The starting design was a 74-residue minibinder that laid two helices against a P-loop ATPase of the Sll1717 family from Lactobacillaceae. The target sequence may represent just one domain of that protein.

Target: YKKLSDEKLFNLVFRSNGKRTENPFRFIVNRGFGRPRDVIQYLNLIKRTFPNEGFINYDMAKKVQSDYCSWFYNELQNEISILNRHKSIARVIDAIKKNGKVVFSYKDIDTIIKDSPDEFIDIIDLKSELKSLFTLGAIGNYERKKGHKSPIIEYSYRDGAYNPDFSKNFLVHPALKVYLSL

Starting design: MTQEERDWKELYQLLVGIIEKNMALNREIIRRAAGNEALVAAARERIELGGELIERLAENYGRYRAAARRRRAQ

Folding the sequences together gives this model.
């Protein structure tokens, strides 16, 4: 298939307004883990909110983004809840929120924990919990190399990495970023 | 059938449903705007593209199903 033909067909349903670099379909997919159930949930929220429309655009996807990201977070919490260290992992998410940045280092979070030890007493092992969040896809690795126009981003569900690189920064998943108001 | 396979089927059906809604709305444009040749021509083109998109989705989903059958045979 030629690129222009595929773009015309996608634009029939996933309409770009020409002012965005990311089309609506890519926007929706990037708020999930590359699973069809994430896209199904997002599309169903759009369909319920705009039942008489035969297309999807960025404004419609943005209108329901908060509700979708709440669902995404609930699904993430359900996956965490079956892990033995679920309380410790969930508390690390709280530390990431308190740190307030979408891109952060191990040391940033370690400092947050040490500055508020009573609040974060349930964290058993920060390094292990960050590894679990990386494996779940809630965070990725982020690196900006000198001479490169864009950062190097790696997620477990997308790039096949099972273990994070702790010498790099971390990046909060786009849907989790929205949910946490980062 | 695995849950992943059921989810892919549901996504396929959902996308087809959206395209079919688009085509239905364009058929309604043709009925309501019969005297406006530009609107009718544009609506006909969109219906044609919708049919093409459904065919491509069916081909892609068919390939997925074939791959899924091979995985179960192992």
């Amino acid at each position: 298939y030629k690129k222009l033909s595929d773009e015309k067909l996608f634009n029939l349903v996933f309409r770009s307004n020409g002012k965005r670099t990311e089309n609506p379909f890519r926007f929706i997919v990037n708020r999930g883990f590359g699973r069809p159930r994430d896209v199904i949930q997002y599309l169903n929220l759009i369909k319920r909110t705009f039942p008489n429309e035969g297309f999807i655009n960025y404004d419609m996807a943005k209108k329901v983004q908060s509700d979708y990201c709440s669902w995404f977070y609930n699904e993430l919490q359900n996956e965490i809840s079956i892990l033995n260290r679920h309380k410790s992992i969930a508390r690390v998410i709280d530390a990431i929120k308190k740190n307030g940045k979408v891109v952060f280092s191990y040391k940033d979070i370690d400092t947050i924990i040490k500055d508020s030890p009573d609040e974060f007493i349930d964290i058993i092992d920060l390094k292990s919990e960050l590894k679990s969040l990386f494996t779940l896809g809630a965070i990725g690795n982020y690196e900006r190399k000198k001479g490169h126009k864009s950062p190097i981003i790696e997620y477990s569900y997308r790039d096949g990495a099972y273990n994070p690189d702790f010498s790099k920064n971390f990046l909060v998943h786009p849907a989790l970023k929205v949910y946490l108001s980062l | 059938m695995t849950q992943e396979e059921r989810d892919w089927k549901e996504l396929y059906q959902l996308l087809v449903g959206i395209i079919e809604k688009n085509m239905a709305l364009n058929r309604e444009i043709i009925r309501r705007a019969a005297g406006n040749e530009a609107l009718v021509a544009a609506a006909r083109e969109r219906i044609e593209l919708g049919g093409e998109l459904i065919e491509r989705l069916a081909e892609n989903y068919g390939r997925y199903r074939a791959a899924a059958r091979r995985r179960r045979a192992q």

The binder's first helix ran from target Pro36 and Ile40 to a loop where binder Asn22 hydrogen-bonded to the backbone of target Gly54. Its second helix covered target Leu9 and Leu12 and formed salt bridges with target Asp6 and Lys8. Structures and outcomes alike were computed: a prediction, not an assay, decided each verdict. Every round made its swaps in the incumbent, the best binder design up to that point.

## Round 1: position 18

Isoleucine 18, in the first helix, was changed to leucine. The isoleucine had only grazed target Val13, Leu43, Gly54 and Ile56. With leucine introduced, the predicted affinity rose, and this variant became the incumbent. Leu18 settled against target Val13 and Ile56, suggesting that moving the branch farther from the backbone suited this hydrophobic patch.

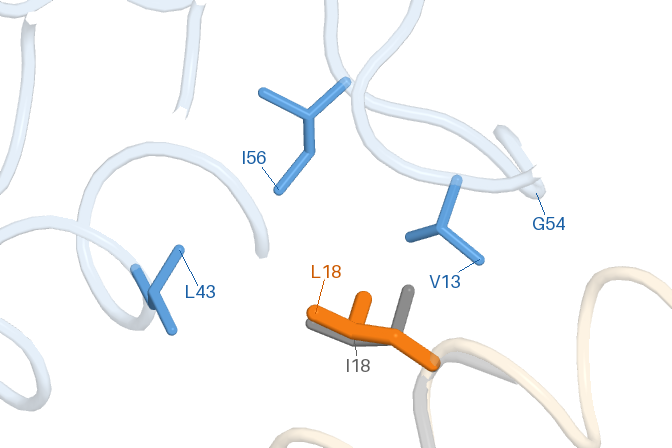
Isoleucine 18 to leucine, with the old side chain gray, the new one orange, and target Val13, Leu43, Gly54 and Ile56 blue. These views use one predicted model apiece and draw its polar contacts as dashes; the discussion ignores those that don't recur across predictions.

## Round 2: positions 49 and 53

In the second helix, leucine 49 went to phenylalanine and leucine 53 to glycine. Both had touched target Leu9, and Leu49 also met target Leu4 and Lys8. Against the incumbent, the pair was predicted to be far worse and was dropped. Phe49 kept only target Leu4, while Gly53 hardly reached Leu9. Lost packing and glycine's tendency to loosen helices may both have contributed.

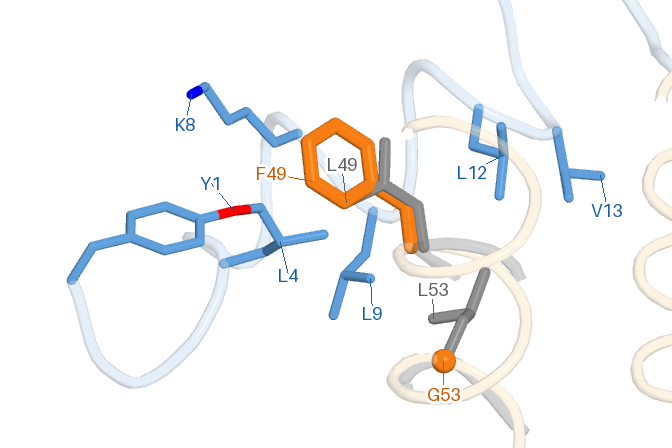
Leucine 49 to phenylalanine and leucine 53 to glycine, near target Leu4, Lys8 and Leu9.

## Round 3: position 8

Tryptophan 8, which rested on target Pro36 early in the first helix, was changed to methionine. The prediction flagged the variant as about level with the incumbent, which stayed. Met8 still covered the proline, so a large ring seemed unnecessary there.

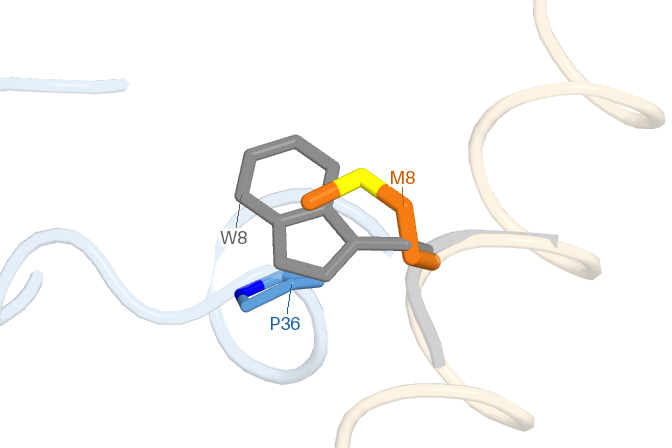
Tryptophan 8 to methionine, beside target Pro36.

## Round 4: positions 14 and 59

Leucine 14 went to glutamate and glutamate 59 to aspartate. Leu14 had leaned on target Ile40, whereas Glu59 had no regular partner on the target. With both introduced, the modelled affinity fell sharply, and neither was kept. Glu14 traded its packing for a salt bridge with target Lys47, and Asp59 stayed out of contact. The charge pair may have been poor compensation for hydrophobic cover, though neither swap was tried alone.

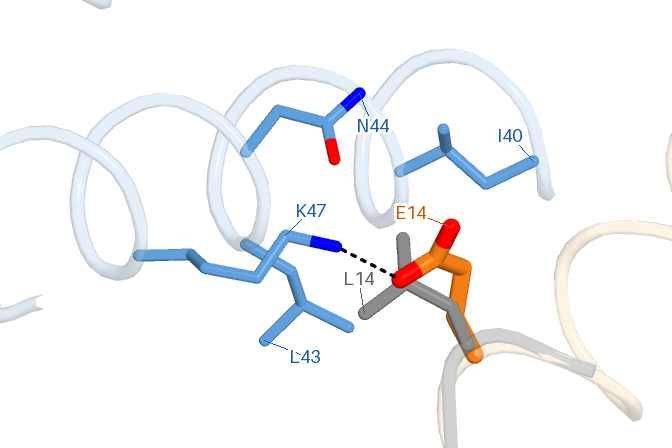
Leucine 14 to glutamate, among target Ile40, Leu43, Asn44 and Lys47.

## Round 5: position 52

Glutamate 52, lying against target Leu9 from the second helix, was changed to glutamine. Compared with the incumbent, the variant was computed to be equivalent and was set aside. Gln52 made no lasting contact, implying that neither the glutamate's charge nor its packing had added much.

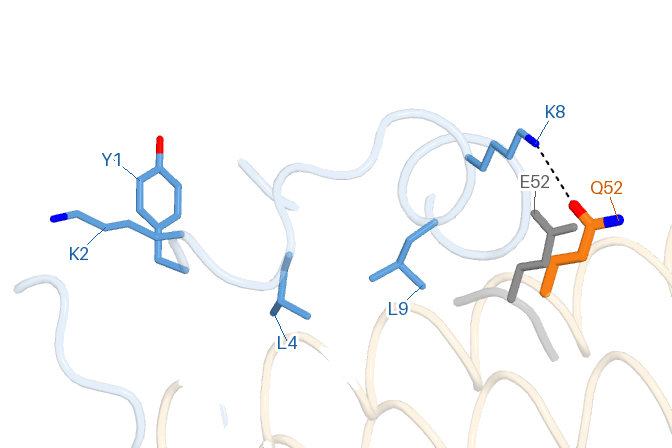
Glutamate 52 to glutamine, near target Leu4, Lys8 and Leu9.

## Round 6: position 22

Asparagine 22 was changed to glutamine. It had nestled against target Leu12 and Gly54, bonding to the glycine's backbone. The prediction flagged this variant as much looser than the incumbent, and it was dropped. Gln22 kept the packing but hydrogen-bonded instead to target Arg15 and the Leu12 backbone. One extra methylene apparently carried the amide out of position, and its new partners did not make up the loss.

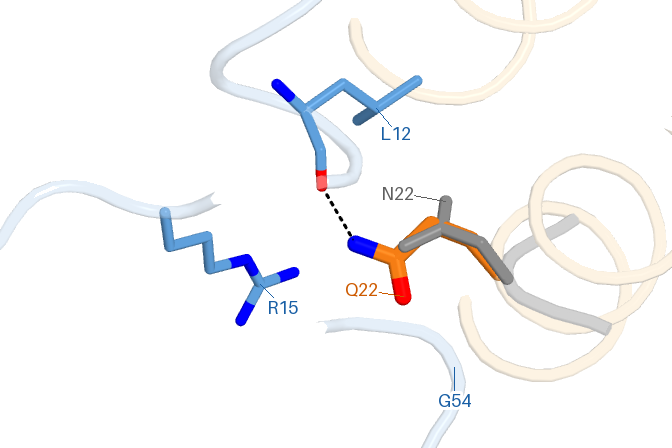
Asparagine 22 to glutamine, with target Leu12, Arg15 and Gly54.

## Round 7: position 46

Arginine 46, a second-helix residue lying across target Leu12, went to lysine. With lysine in place, the predicted affinity held steady, and the incumbent remained. Lys46 preserved that contact while sitting near the like charge of target Arg15, and binder Lys21 picked up target Gly54. One long, basic side chain seemed able to replace another.

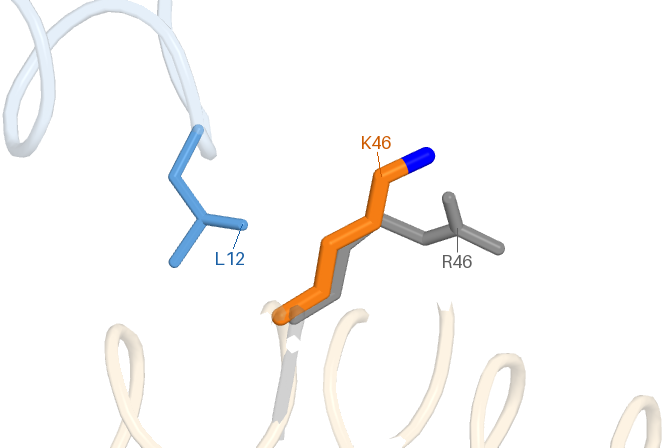
Arginine 46 to lysine, beside target Leu12.

## Round 8: position 7

Aspartate 7, in the first helix, was changed to asparagine. It had touched target Pro36 and formed a salt bridge with target Arg37. Relative to the incumbent, the computed result was worse, so aspartate stayed. Asn7 retained the proline contact but lost the bridge. Because the two side chains are so similar in shape, charge was the likely difference.

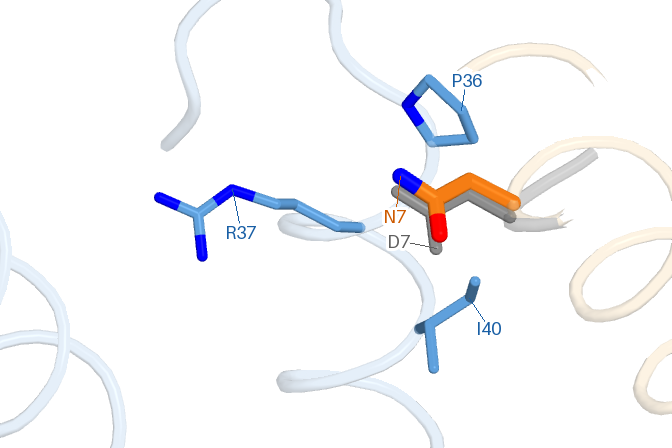
Aspartate 7 to asparagine, near target Pro36, Arg37 and Ile40.

## Round 9: position 46

Arginine 46, still on target Leu12, went this time to leucine. The swap was flagged for far weaker predicted binding and was discarded. Leu46 also met target Leu12, and binder Lys21 again reached target Gly54, so the contacts did not explain the gap from lysine. Perhaps this site needed a long side chain with a charged tip.

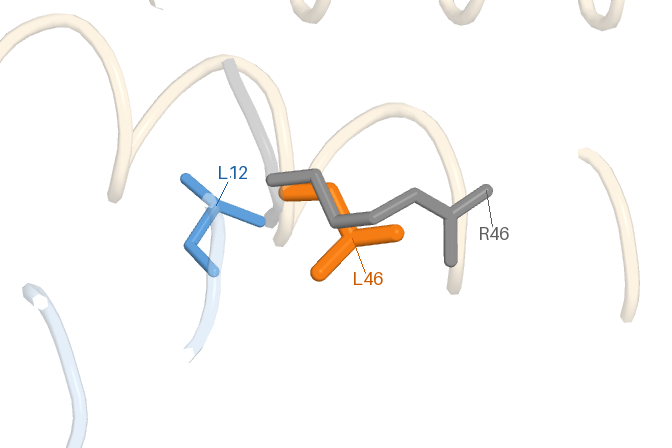
Arginine 46 to leucine, beside target Leu12.

## Round 10: positions 22 and 53

Asparagine 22 went to phenylalanine and leucine 53 to lysine. The former had engaged target Leu12 and Gly54, the latter target Leu9. With the pair introduced, the expected affinity fell steeply, leaving the incumbent in place. Phe22 lost target Gly54, while Lys53 touched target Leu9 and Leu12 and bonded to the Lys8 backbone. Binder Arg46 also slipped off target Leu12. A bulky ring lacking the amide plausibly fitted badly, but charge among the leucines could also have hurt.

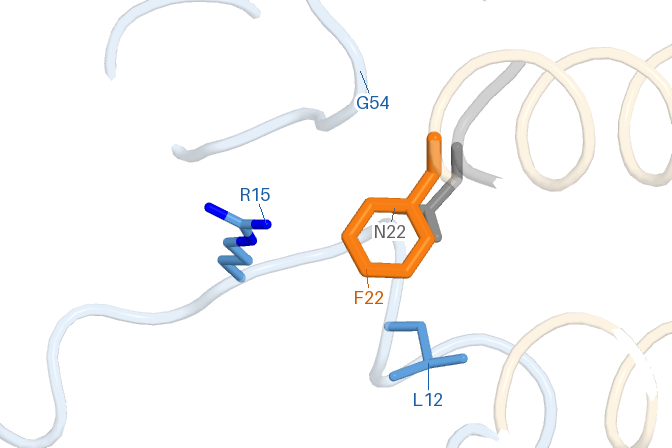
Asparagine 22 to phenylalanine, with target Leu12, Arg15 and Gly54.

## Round 11: position 52

Glutamate 52, against target Leu9, was changed to leucine. Set beside the incumbent, the variant was predicted to be better and replaced it. Leu52 kept the contact, and binder Lys21 gained target Gly54. Since glutamine had made little difference, the benefit probably came from hydrophobic character or helix stability, beyond simply removing a charge.

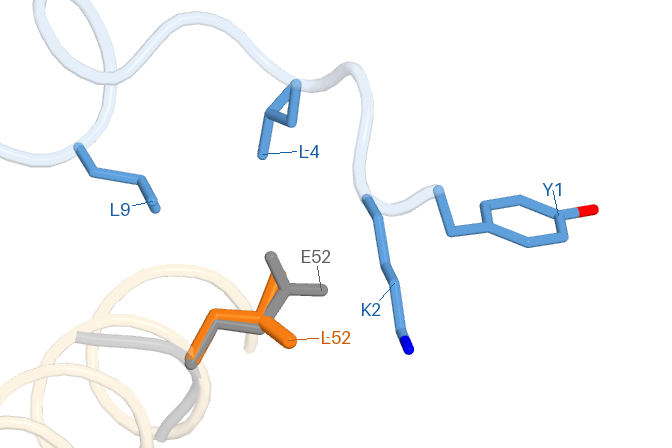
Glutamate 52 to leucine, near target Tyr1, Lys2, Leu4 and Leu9.

## Round 12: positions 8 and 22

Tryptophan 8, on target Pro36, went to tyrosine, and asparagine 22, on target Leu12, Val13 and Gly54, went to histidine. The prediction flagged the pair as looser, and it was not kept. Tyr8 held the proline and His22 preserved the backbone hydrogen bond. However, binder His22 and Ile19 lost target Val13, and binder Leu18 and Lys21 lost target Gly54. The larger histidine may have displaced its neighbours, although tyrosine's share was unknown.

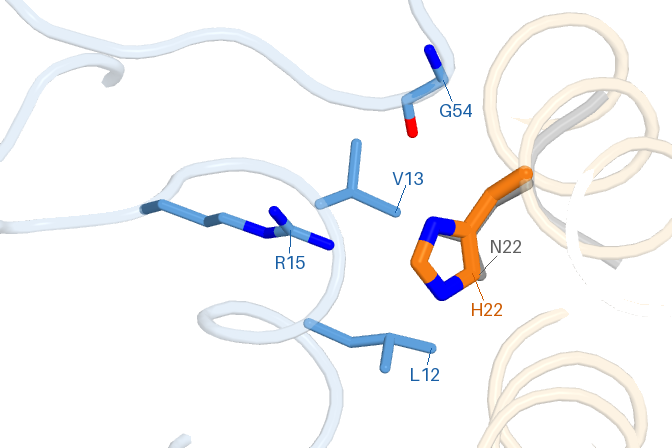
Asparagine 22 to histidine, with target Leu12, Val13, Arg15 and Gly54.

## Round 13: positions 4 and 22

Glutamate 4, which skimmed target Pro36, went to alanine, and asparagine 22, bonded to target Gly54, went to glutamine. With these swaps, the modelled affinity fell, and both were dropped. Ala4 had no consistent contact, Gln22 bonded to the backbone of target Val13 instead, and binder Leu18 lost target Gly54. As in round 6, the longer amide seemed misplaced.

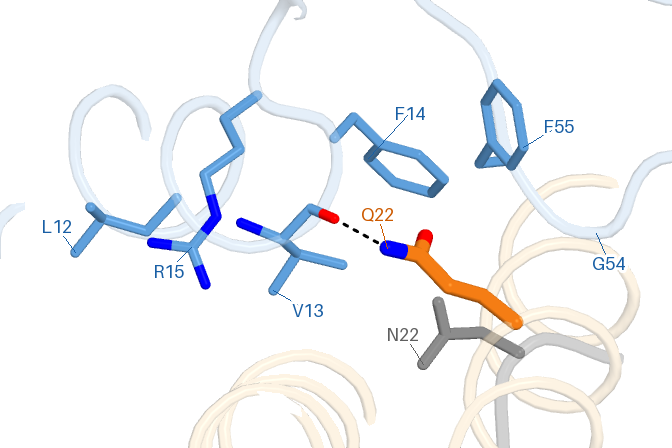
Asparagine 22 to glutamine, near target Leu12, Val13 and Gly54.

## Round 14: positions 10 and 19

In the first helix, glutamate 10 went to methionine and isoleucine 19 to tyrosine. They had touched target Ile40 and Val13, respectively. Against the incumbent, the pair was computed to be worse and was set aside. Met10 kept its partner, while Tyr19 met target Leu12 and Val13 and bonded to the Phe10 backbone. Binder Leu18 exchanged target Val13 and Gly54 for Leu43, possibly crowded by the ring, though the swaps were not separated.

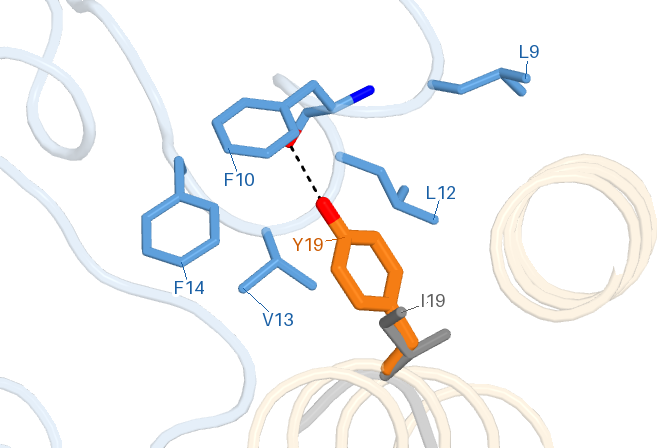
Isoleucine 19 to tyrosine, near target Phe10, Leu12 and Val13.

## Round 15: positions 8 and 33

Tryptophan 8, on target Pro36, went to methionine, and alanine 33, outside the interface, went to tyrosine. The prediction flagged them as practically indistinguishable from the incumbent, which stayed. Met8 again held the proline, and Tyr33 found no stable partner. Binder Leu52 lost target Leu9, suggesting that this particular contact was dispensable.

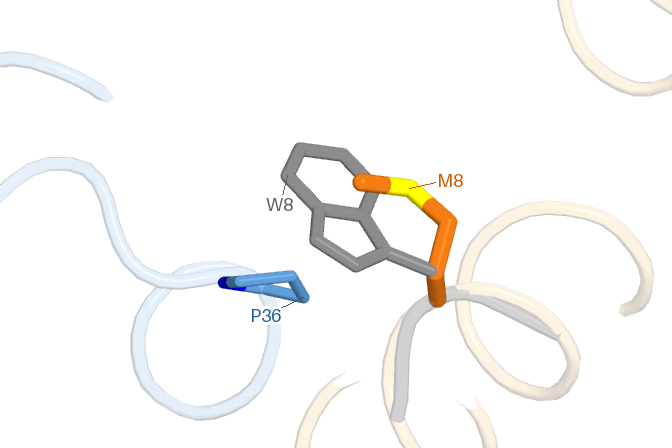
Tryptophan 8 to methionine, with target Pro36.

## Round 16: positions 19 and 25

Isoleucine 19 went to threonine and leucine 25 to asparagine, both in the first helix. Ile19 had rested on target Val13, while Leu25 only brushed target Asn52, Glu53 and Gly54. With both introduced, the predicted affinity rose, giving a new incumbent. Asn25 hydrogen-bonded to the backbone of target Asn52. Thr19 scarcely reached target Val13, which binder Leu53 now touched, and binder Leu49 shifted from target Leu9 to Leu12. An amide may have suited the loop backbone while threonine made room, but neither could be credited alone.

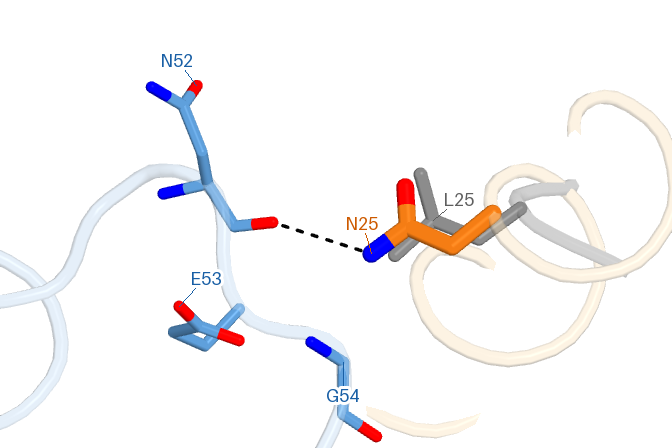
Leucine 25 to asparagine, beside target Asn52, Glu53 and Gly54.

## Round 17: positions 21 and 60

Lysine 21, against target Asn52 and Gly54, went to asparagine, and asparagine 60, just within reach of target Asp6, went to histidine. Compared with the incumbent, the pair was predicted to be equivalent and was not adopted. Asn21 largely withdrew from the loop, while His60 hydrogen-bonded to target Asp6. The effects may have cancelled, or both may have been small.

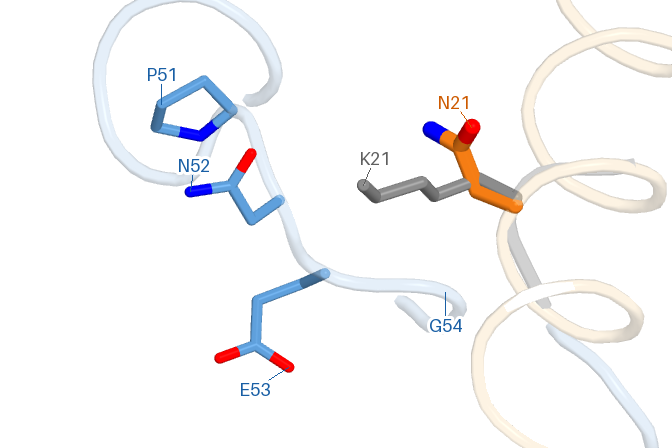
Lysine 21 to asparagine, near target Pro51, Asn52, Glu53 and Gly54.

## Round 18: position 18

Leucine 18, by now surrounded by target Val13, Phe14, Gly54, Phe55 and Ile56, was changed to threonine. The prediction flagged the variant as looser, so leucine stayed. Thr18 held only target Val13, and binder Leu14, Asn22 and Leu57 also lost packing. Threonine branches near the backbone, like isoleucine, and is smaller and more polar, so it probably underfilled the pocket.

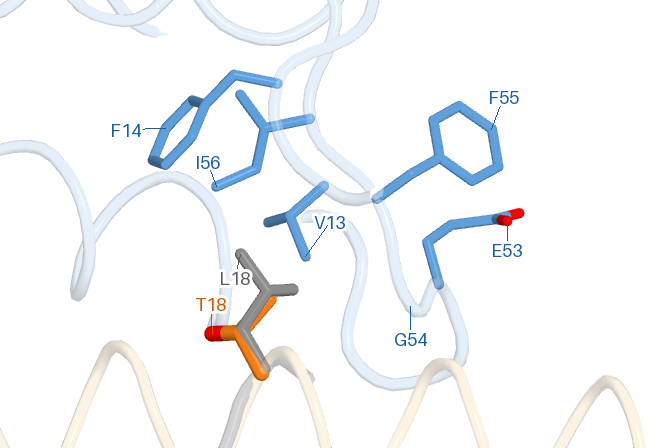
Leucine 18 to threonine, among target Val13, Phe14, Gly54, Phe55 and Ile56.

## What the predictions favored

The best design was the incumbent from round 16, predicted to bind far better than the start, with a confidently modelled interface. It carried isoleucine 18 to leucine, isoleucine 19 to threonine, leucine 25 to asparagine and glutamate 52 to leucine.

Final design: MTQEERDWKELYQLLVGLTEKNMANNREIIRRAAGNEALVAAARERIELGGLLIERLAENYGRYRAAARRRRAQ

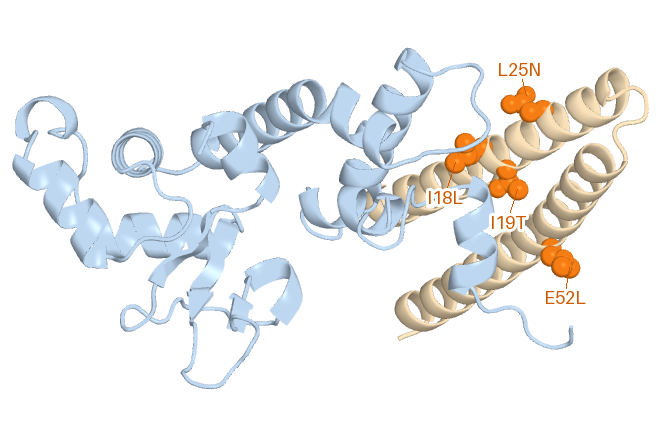
The final complex, with the target pale blue, the binder pale orange, and side chains that differ from the start as orange spheres.

The predictions favored a leucine-rich binding face. Binder Leu11 and Leu14 covered the target helix around Ile40, Leu18 filled the pocket by target Val13 and Ile56, and binder Leu49, Leu53 and Leu57 lay along target Leu9 to Val13. Leucine was also preferred at binder position 52.

Around that core, they favored well-placed polar groups on the binder: a negative charge at 7 near target Arg37, arginine or lysine at 46, and a compact asparagine at 22 for the backbone of target Gly54. Binder Asn25, which reached the same loop, was favored together with Thr19. Position 8 was more forgiving, accepting tryptophan or methionine.

The clearest things to avoid were lengthening the amide at 22, neutralizing 7, and placing threonine at 18 or leucine at 46. Rings at 19, 22 or 49, charge at 14 or 53, and glycine at 53 were also disfavored, though only in paired swaps. New hydrogen bonds or salt bridges tended not to help predicted binding when established contacts were given up to make them.